# Design review: a nanobody against a Chloroflexota PPC domain

The target is a PPC domain-containing protein from Chloroflexota; the sequence may represent a single domain of it.

Target sequence: MREQIIYHLFGPNDLLIDTIQKIAFDNKIKKAVVLSFIGSAKKVSLSNLKDSKDKPEKSQISLEGTFEIISMTGHIIPVTGNKIRVHMHITLAKEDGSVFGGHLDEAILYTGGYLFLKVLEEF

The binder is a 126-residue nanobody, numbered sequentially rather than by an antibody scheme.

Starting binder: QVQLQESGGGLVAAGGSLRLSCAASGNDIRLYAVGWYRQAPGKERELVASIASGGNINYADSVKGRFTISRDNAKNTVYLAMASLKPEDTAVYYCAARLKTDDEDKVLNEEAYKYWGQGTQVTVSS

Modelled complex:
């Protein structure tokens, strides 16, 4: 297995998830893991589990502000139909240091960010 | 929360073209998956086109090659360009949105779309 680390510099106003999907498409990535992401966001959309008495469900929220991105963990994996899934969870901090996060659906970056992505491709 | 306003409907001769606009306000449309639906008299509402995560686009078979969905992020607007129009394209066209997700099957599910415009009439004359 040949290992590859991809570095990508995000700019202001970039989409976080859509850009990672483009990176995966352009580099023909089927499996990868996030090594590190540091950046900031001005808008974020999250899906979090909610307590439903009948069954687990998710609620989606979008938030606007100025957020430090403390961490993002996640992966790229193959799914049915010869497609990939970009699956990320994120932790963000507000100006006062309070922390929130969850399953990341999308973010719009504020100052940008720095992504290191390790490709796990078998030949 | 996002509000959606359609425009661009009207009367057009068969073989003609129209471009529908779905202007979004209250939030950034890039956070949303957007679908165009239509409902003809006496028929069920059907998905015509959608644009979702990663720019993934889907079309109904009946409109492939004739309709094009696109997004202008600077204008916070999603378009449906309709060409080679047929009388059977006559319907009320609705713009609908939901927050993006990594589950593409939900993007096609009408019940998952929480935000809807009021609709715009397209009439294609023979």
């Amino acid at each position: 297995m040949r290992e590859q680390i991809i570095y990508h510099l995000f700019g202001p106003n970039d989409l976080l998830i859509d850009t990672i999907q483009k990176i995966a498409f352009d580099n023909k990535i089927k499996k990868a893991v996030v090594l590190s992401f540091i950046g900031s966001a001005k808008k974020v959309s999250l899906s979090n589990l909610k307590d439903s008495k009948d069954k687990p469900e998710k609620s989606q929220i979008s938030l606007e502000g100025t957020f430090e991105i403390i961490s993002m963990t996640g992966h790229i994996i193959p799914v049915t139909g010869n497609k990939i899934r970009v699956h990320m969870h994120i932790t963000l901090a507000k100006e006062d240091g309070s922390v929130f996060g969850g399953h990341l659906d999308e973010a719009i970056l504020y100052t940008g960010g720095y992504l290191f992505l390790k490709v796990l491709e078998e030949f | 929360q996002v509000q959606l306003q359609e425009s661009g409907g009207g009367l057009v001769a068969a073989g003609g073209s129209l471009r529908l606009s779905c202007a979004a306000s209250g939030n950034d449309i890039r956070l949303y998956a957007v679908g165009w639906y239509r409902q003809a008299p006496g028929k069920e509402r059907e998905l015509v086109a959608s644009i979702a995560s990663g720019g993934n686009i889907n079309y109904a078979d009946s409109v492939k090659g004739r309709f094009t969905i696109s997004r202008d992020n600077a204008k916070n607007t999603v378009y449906l360009a309709m060409a080679s129009l047929k009388p059977e394209d006559t319907a009320v066209y609705y713009c609908a949105a939901r927050l993006k997700t990594d589950d593409e099957d939900k993007v096609l599910n009408e019940e998952a779309y929480k935000y809807w415009g009021q609709g715009t009439q397209v009439t294609v004359s023979s």

The target site spans a helix carrying D18 and Q21, a loop at L15, and strands bearing K43, Q60, R85, E106 and I108. At the start, the binder's CDR1 lies against L15, K43 and I108, CDR2 meets the helix, and CDR3 reaches across the strands.

All structures and binding effects described here are computed, not measured. Each variant is built on and compared with the baseline, the best design up to that point.

## 1. R30N/S53A

Predicted binding after R30N/S53A is far worse than that of the starting design, which remains the baseline. Binder R30 hydrogen-bonds to target N13 and rests on L15, while binder S53 grazes target D18 and Q21. Asparagine shortens the first side chain and alanine removes the second's hydroxyl, but the variant has no reliable pose to show which matters.

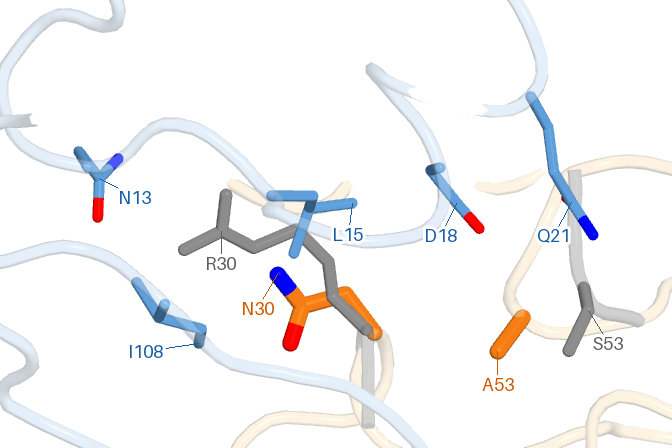
R30N/S53A, with old side chains in gray, new ones in orange, and target N13, L15, D18 and Q21 in blue. Throughout, dashed lines are the polar contacts of just the one model drawn; the text counts only contacts that most of the models share.

## 2. L31T/D102S

The L31T/D102S variant's affinity is estimated to be far lower than the baseline's. Binder L31 lies against target K43, E106 and I108, and binder D102 forms a salt bridge with target R85 and a hydrogen bond to H103. The variant cannot be placed confidently, plausibly because it gives up hydrophobic bulk and a charge pair at once.

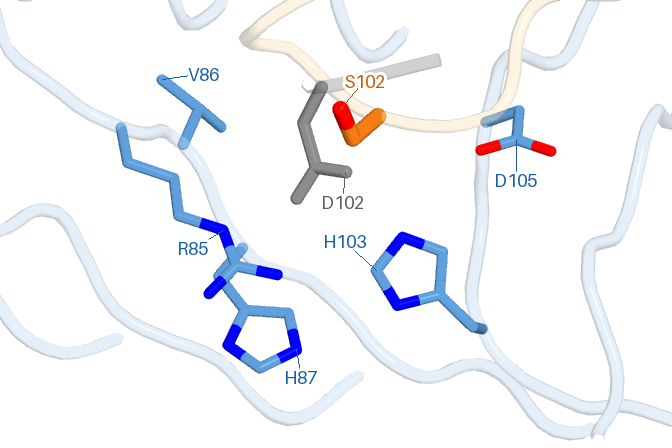
D102S beside target R85, H103 and D105.

## 3. R30K/K100D

Incorporating R30K/K100D is expected to reduce affinity sharply. Lysine keeps the charge of binder R30 but offers fewer hydrogen bonds to target N13. Binder K100 pairs with target D18 and E106, so an aspartate there would probably be repelled by both. No dependable pose emerges to confirm this.

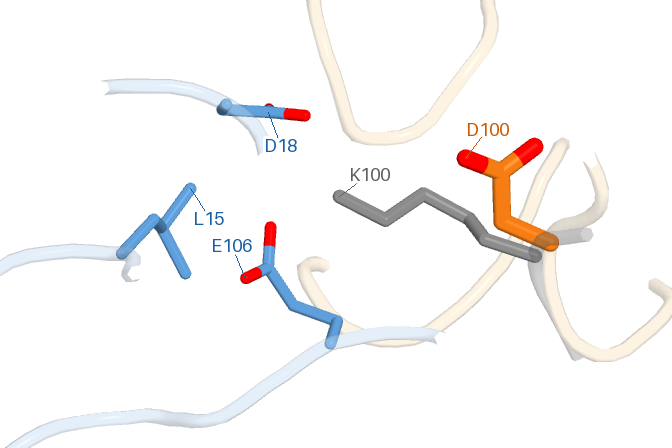
K100D with target L15, D18 and E106.

## 4. S53G/G55V

With S53G/G55V, the complex is predicted to be more stable, and this variant becomes the baseline. Where binder G55 only brushes target D18, V55 sits against Q21 and F25 on the helix. Binder G53 keeps a faint contact with target D18.

Binder N56 gains a hydrogen bond to target Q21 as binder G54 loses one. The links from binder R98 to target Q60 and binder K100 to target D18 also go. Nonpolar packing by valine may outweigh these losses, though it is not tested alone.

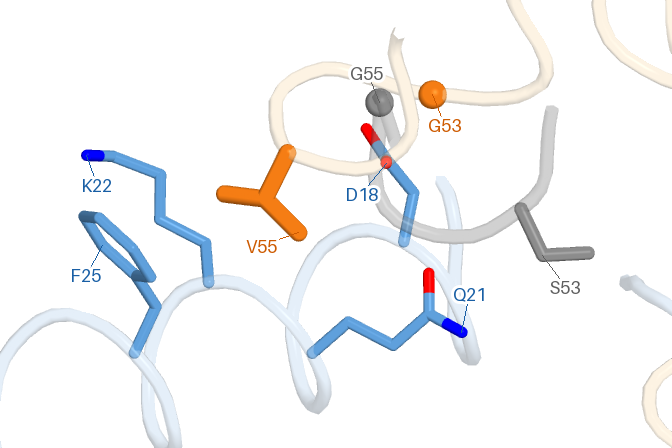
S53G/G55V with target D18, Q21, K22 and F25.

## 5. R30T/G54E

The computed effect of R30T/G54E on binding is favorable, and both changes are carried forward. Binder T30 stays on target L15 but gives up arginine's contacts with N13 and I108. Binder E54 trades glycine's backbone hydrogen bond to target D18 for packing and a salt bridge with K22.

Binder D28 now pairs with target K43, and binder V55 and D102 add packing on target K22 and R85, respectively. Binder N56 loses its bond to target Q21, and binder K100 its packing on target E106. The hydrogen bonds to target N13 appear dispensable in this setting.

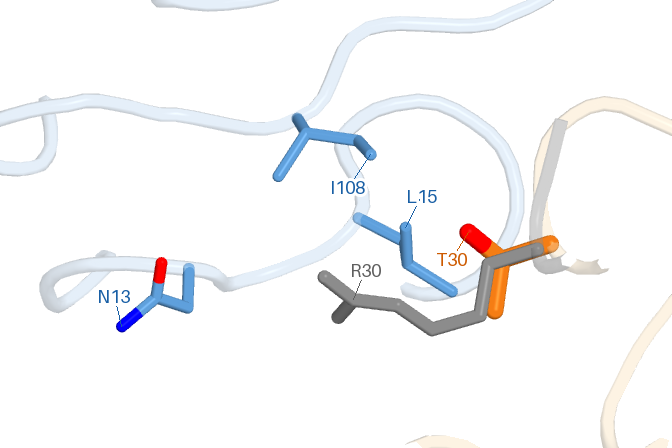
R30T near target N13, L15 and I108.

## 6. V55D/E104D

Modelled binding after V55D/E104D is far worse than the baseline's. Binder V55 covers target Q21, K22 and F25, and binder E104 now leans on target V79. Placing a carboxylate against an aromatic ring is probably costly, and the shorter D104 may lose reach, but the variant's pose is too uncertain to tell.

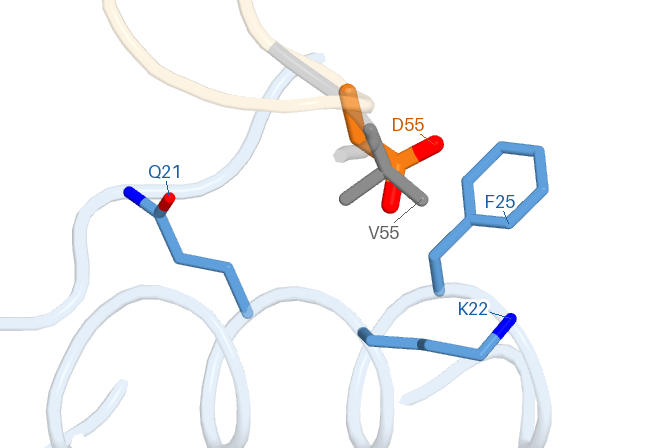
V55D with target Q21, K22 and F25.

## 7. G53R/L99F

The affinity of G53R/L99F is estimated to be lower than the baseline's. Unlike glycine, binder R53 engages the target extensively, touching I17 and Q21, pairing with D18 and E106, and bonding to the backbone of target D105. Binder F99 keeps leucine's contact with target Q60 and adds S62.

Although CDR3 gains other packing, the salt bridge from binder D28 to target K43 disappears, as do binder V55's contact with target K22 and binder K100's backbone bond to target Q60. The larger side chains may make their contacts at the expense of more useful ones.

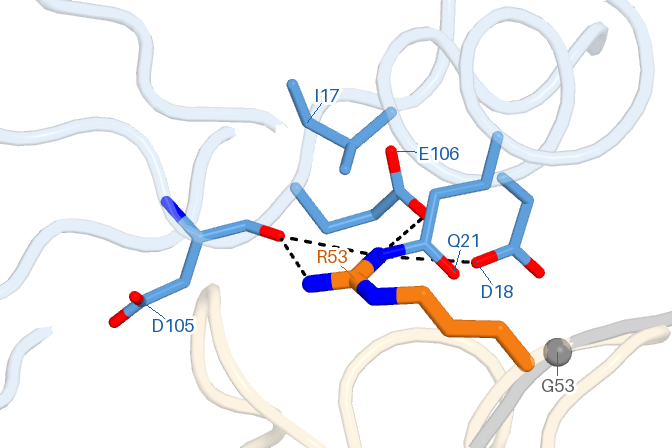
G53R among target I17, D18, Q21, D105 and E106.

## 8. D28I/D102N

Incorporating D28I/D102N is predicted to reduce affinity greatly. Binder D28 and D102 form salt bridges with target K43 and R85, respectively, and both changes remove the charge. The variant finds no convincing pose, which fits a need for at least one of these acids.

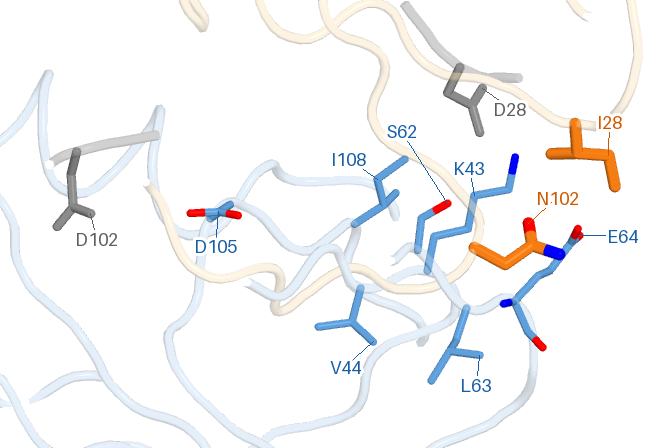
D28I/D102N with target K43, S62, D105 and I108.

## 9. K100P/E104D

If the binder acquires K100P/E104D, the modelled complex is much less stable. Binder K100 pairs with target E106 and bonds to Q60 through its backbone. Proline removes the charge and the backbone NH while constraining the loop, and E104D again shortens the side chain on target V79. Without a trustworthy pose, either could be responsible.

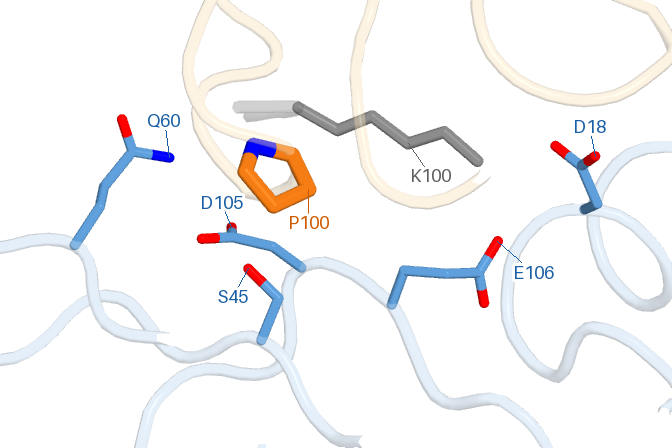
K100P near target D18, Q60 and E106.

## 10. G53S/E54R

The predicted effect of G53S/E54R on binding is favorable, making this the new baseline. The restored binder S53 rests on target D18 and hydrogen-bonds to Q21, where glycine makes little contact. Binder R54 gives up glutamate's salt bridge to target K22 but still lies along that residue. It also binds target D18 through both charge and backbone, and hydrogen-bonds to T19.

The helix offers partners for either charge, and arginine seems to use more of them.

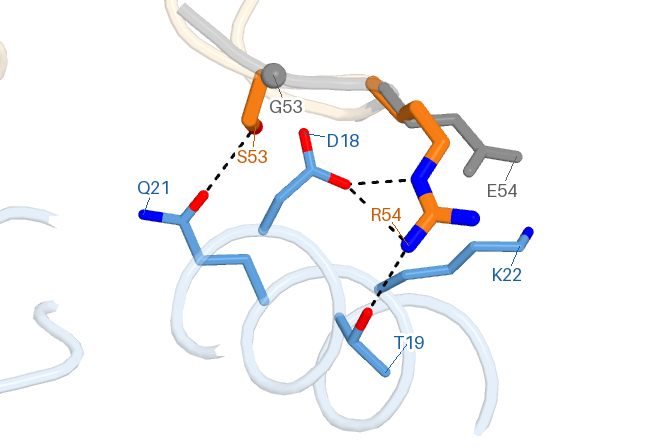
G53S/E54R with target D18, T19, Q21 and K22.

## 11. D28M/D105E

Computed binding after D28M/D105E is far worse than the baseline's. Binder M28 keeps the packing on target K43 and I108 but cannot form the salt bridge. Binder E105 loses aspartate's light touch on target T80.

The pose shifts, bringing binder N73 onto target L15 and pairing binder E104 with target K83. It also breaks the links from binder R71 to target D18 and binder K100 to target Q60, so the cost may extend beyond the changed residues.

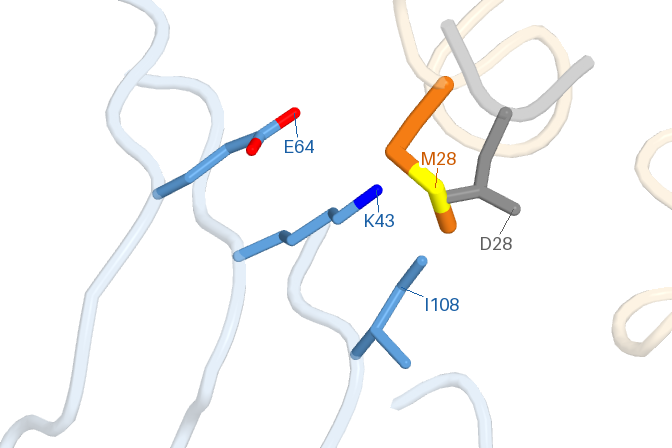
D28M beside target K43, E64 and I108.

## 12. L31N/R54L

The L31N/R54L variant's estimated affinity is far below the baseline's. Asparagine puts a polar group where binder L31 meets target E106 and I108, while leucine cannot reproduce binder R54's side-chain bonds to target D18 and T19. Both look like chemical mismatches, although the variant's placement is unresolved.

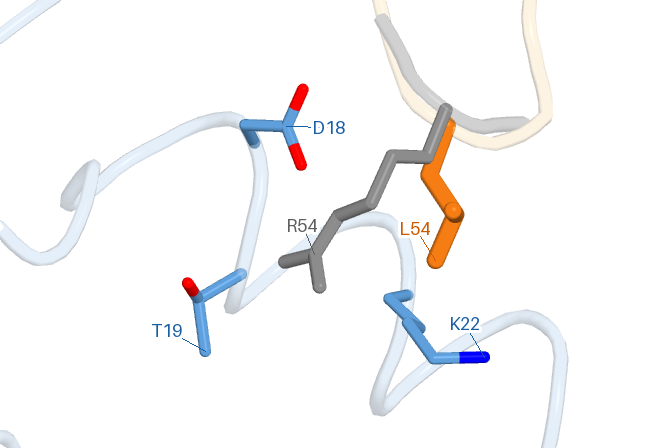
R54L with target D18, T19 and K22.

## 13. D28F/N56L

Incorporating D28F/N56L is expected to reduce affinity. Binder F28 retains contact with target K43 and I108, without aspartate's salt bridge. Binder L56 only skims target Q21, where asparagine has no lasting contact. As with methionine, packing at binder position 28 seems a poor substitute for the charge pair.

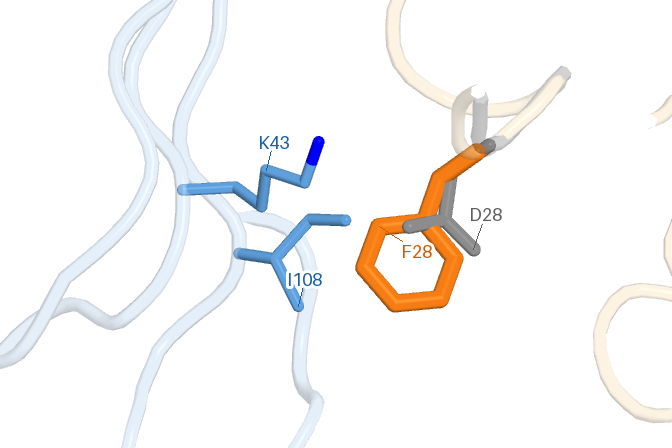
D28F with target K43 and I108.

## 14. L31F/A52M/D105S

With L31F/A52M/D105S, the complex is predicted to be more stable, and all three changes enter the baseline. Whereas binder L31 touches target E106 and I108, F31 spreads over K43, V44, S45, S62 and E106. Binder M52 gains a slight contact with target D18 and Q21, and binder S105 remains peripheral, near target V79, T80 and K83.

In CDR3, D102 gains a backbone-to-backbone hydrogen bond with target V86, L99 meets target D105, and D103 meets target V79. Binder N27, D28 and K100 lose contacts with target K43, I108 and Q60, respectively. Both the ring's broad coverage and the closer CDR3 fit could explain the gain.

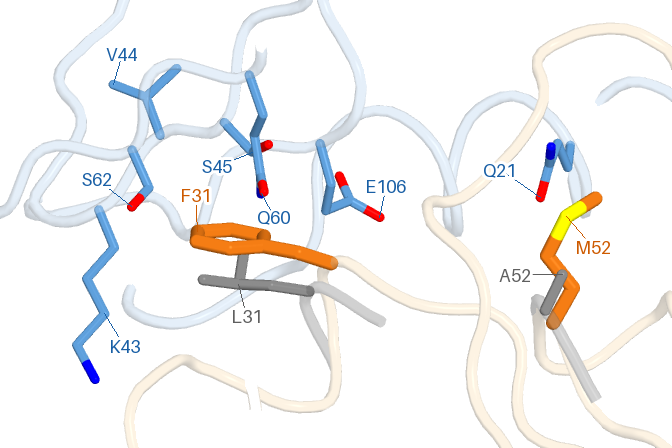
L31F/A52M with target Q21, K43, V44, S45, S62 and E106.

## 15. S53D/R54Y/E104Y

The modelled effect of S53D/R54Y/E104Y on binding is strongly detrimental. Binder D53 loses serine's bond to target Q21 and puts a negative charge beside D18. Binder Y54 still packs on the helix, but lacks the salt bridge to target D18 and the bond to T19.

Binder Y104 bonds to target Q21 and stays against I84, yet loses glutamate's hydrogen bonds to the I84 backbone. Binder D102 also loses its backbone bond to target V86. Repulsion at the helix and weaker strand pairing may both contribute.

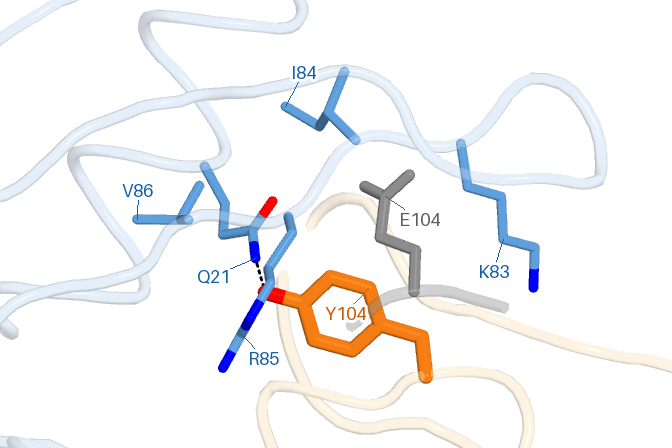
E104Y near target Q21, K83, I84 and V86.

## 16. D103Y/S105V

Predicted binding after D103Y/S105V is far worse than the baseline's. Binder D103 rests on target V79, whereas the larger Y103 only grazes V79 and I84. Binder V105 loses serine's faint contacts. Binder E104 gives up its packing and a hydrogen bond with target I84, and binder L99 leaves target D105, suggesting that the added bulk unsettles CDR3.

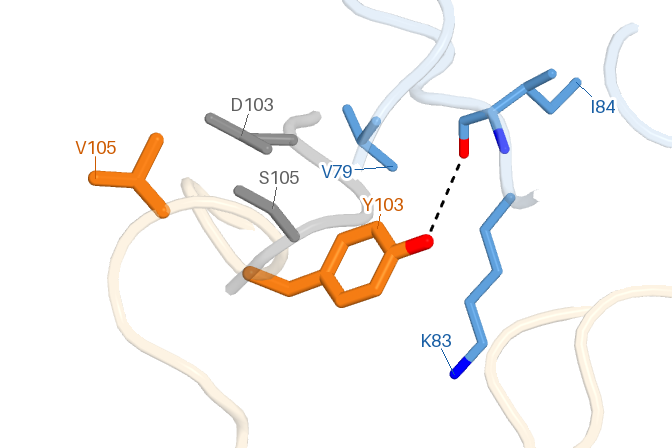
D103Y/S105V with target V79, K83 and I84.

## 17. T30R/S105E

The affinity of T30R/S105E is estimated to be much lower than the baseline's. Binder R30 adds target I108 to the L15 contact without regaining its original bonds to N13, and binder E105 has no steady partner.

Binder N27 bonds to target K43 and binder E104 pairs with target K83. However, binder D28 loses its salt bridge to target K43, and binder S53 and L99 lose packing on target D18 and D105. These indirect losses may explain more than the changed residues' own contacts do.

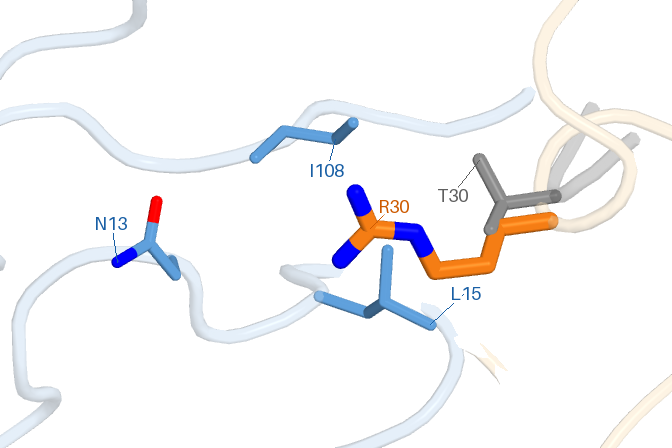
T30R near target N13, L15 and I108.

## 18. F31L/D103N/S105E

Incorporating F31L/D103N/S105E is predicted to reduce affinity greatly, so the baseline stands. Binder L31 regains target I108 but gives up the ring's coverage of V44, S45 and S62. Binder N103 leaves target V79, and binder E105 scarcely reaches target T80.

Some earlier contacts return at binder N27, D28 and K100, but binder D102 and E104 lose their backbone pairing with target V86 and I84. Much of the fit seen in variant 14 appears to be undone.

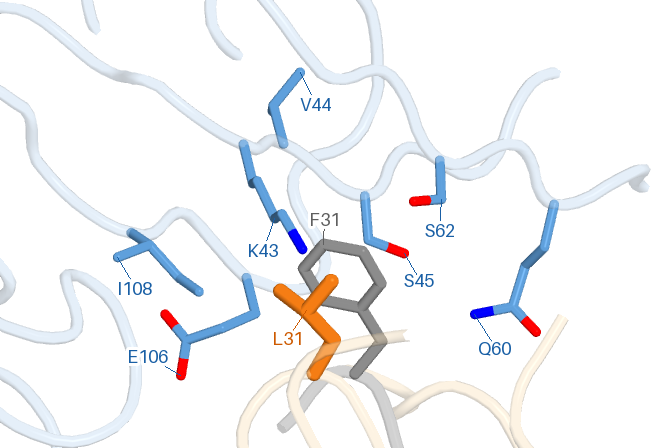
F31L with target K43, V44, S45, S62, E106 and I108.

## The resulting design

Variant 14 is the best overall, with predicted binding far better than the starting design's. Its net changes are R30T/L31F/A52M/G54R/G55V/D105S.

Final binder: QVQLQESGGGLVAAGGSLRLSCAASGNDITFYAVGWYRQAPGKERELVASIMSRVNINYADSVKGRFTISRDNAKNTVYLAMASLKPEDTAVYYCAARLKTDDESKVLNEEAYKYWGQGTQVTVSS

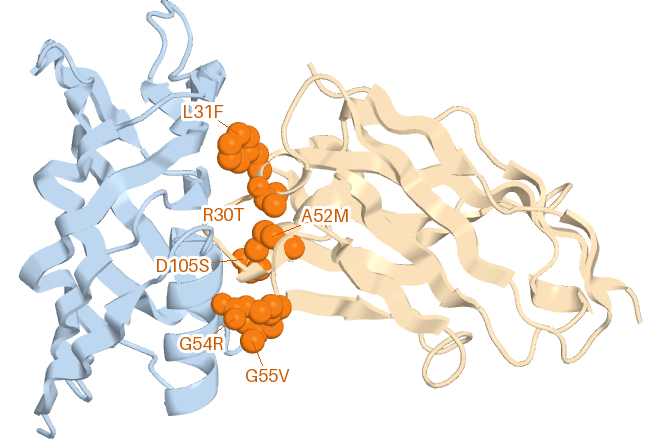
The final complex, with the target in pale blue, the binder in pale orange, and side chains that differ from the start as orange spheres.

## What this target wants from a binder

Because every variant combines changes, preferences at single positions are inferences.

In CDR1, the predictions favor an acid at 28 to pair with target K43, threonine at 30 against target L15, and an aromatic ring at 31 across the strands. In CDR2, they favor a small residue at 53, arginine at 54 for target D18 and T19, and a compact hydrophobic side chain at 55 against target F25. Framework R71 also pairs with target D18.

In CDR3, they favor keeping K100 opposite target E106, D102 opposite target R85 and D103 on target V79. The backbones of binder D102 and E104 pair with target V86 and I84, and serine suits binder position 105.

The predictions argue against hydrophobic replacements for binder D28, small polar residues at 31, charged residues at 53, and acids at 55 or 100. Every variant with glutamate or valine at binder position 105 also fares poorly, although that position hardly meets the target. New contacts tend not to improve predicted binding when they cost the salt bridge to target K43 or the backbone pairing of CDR3.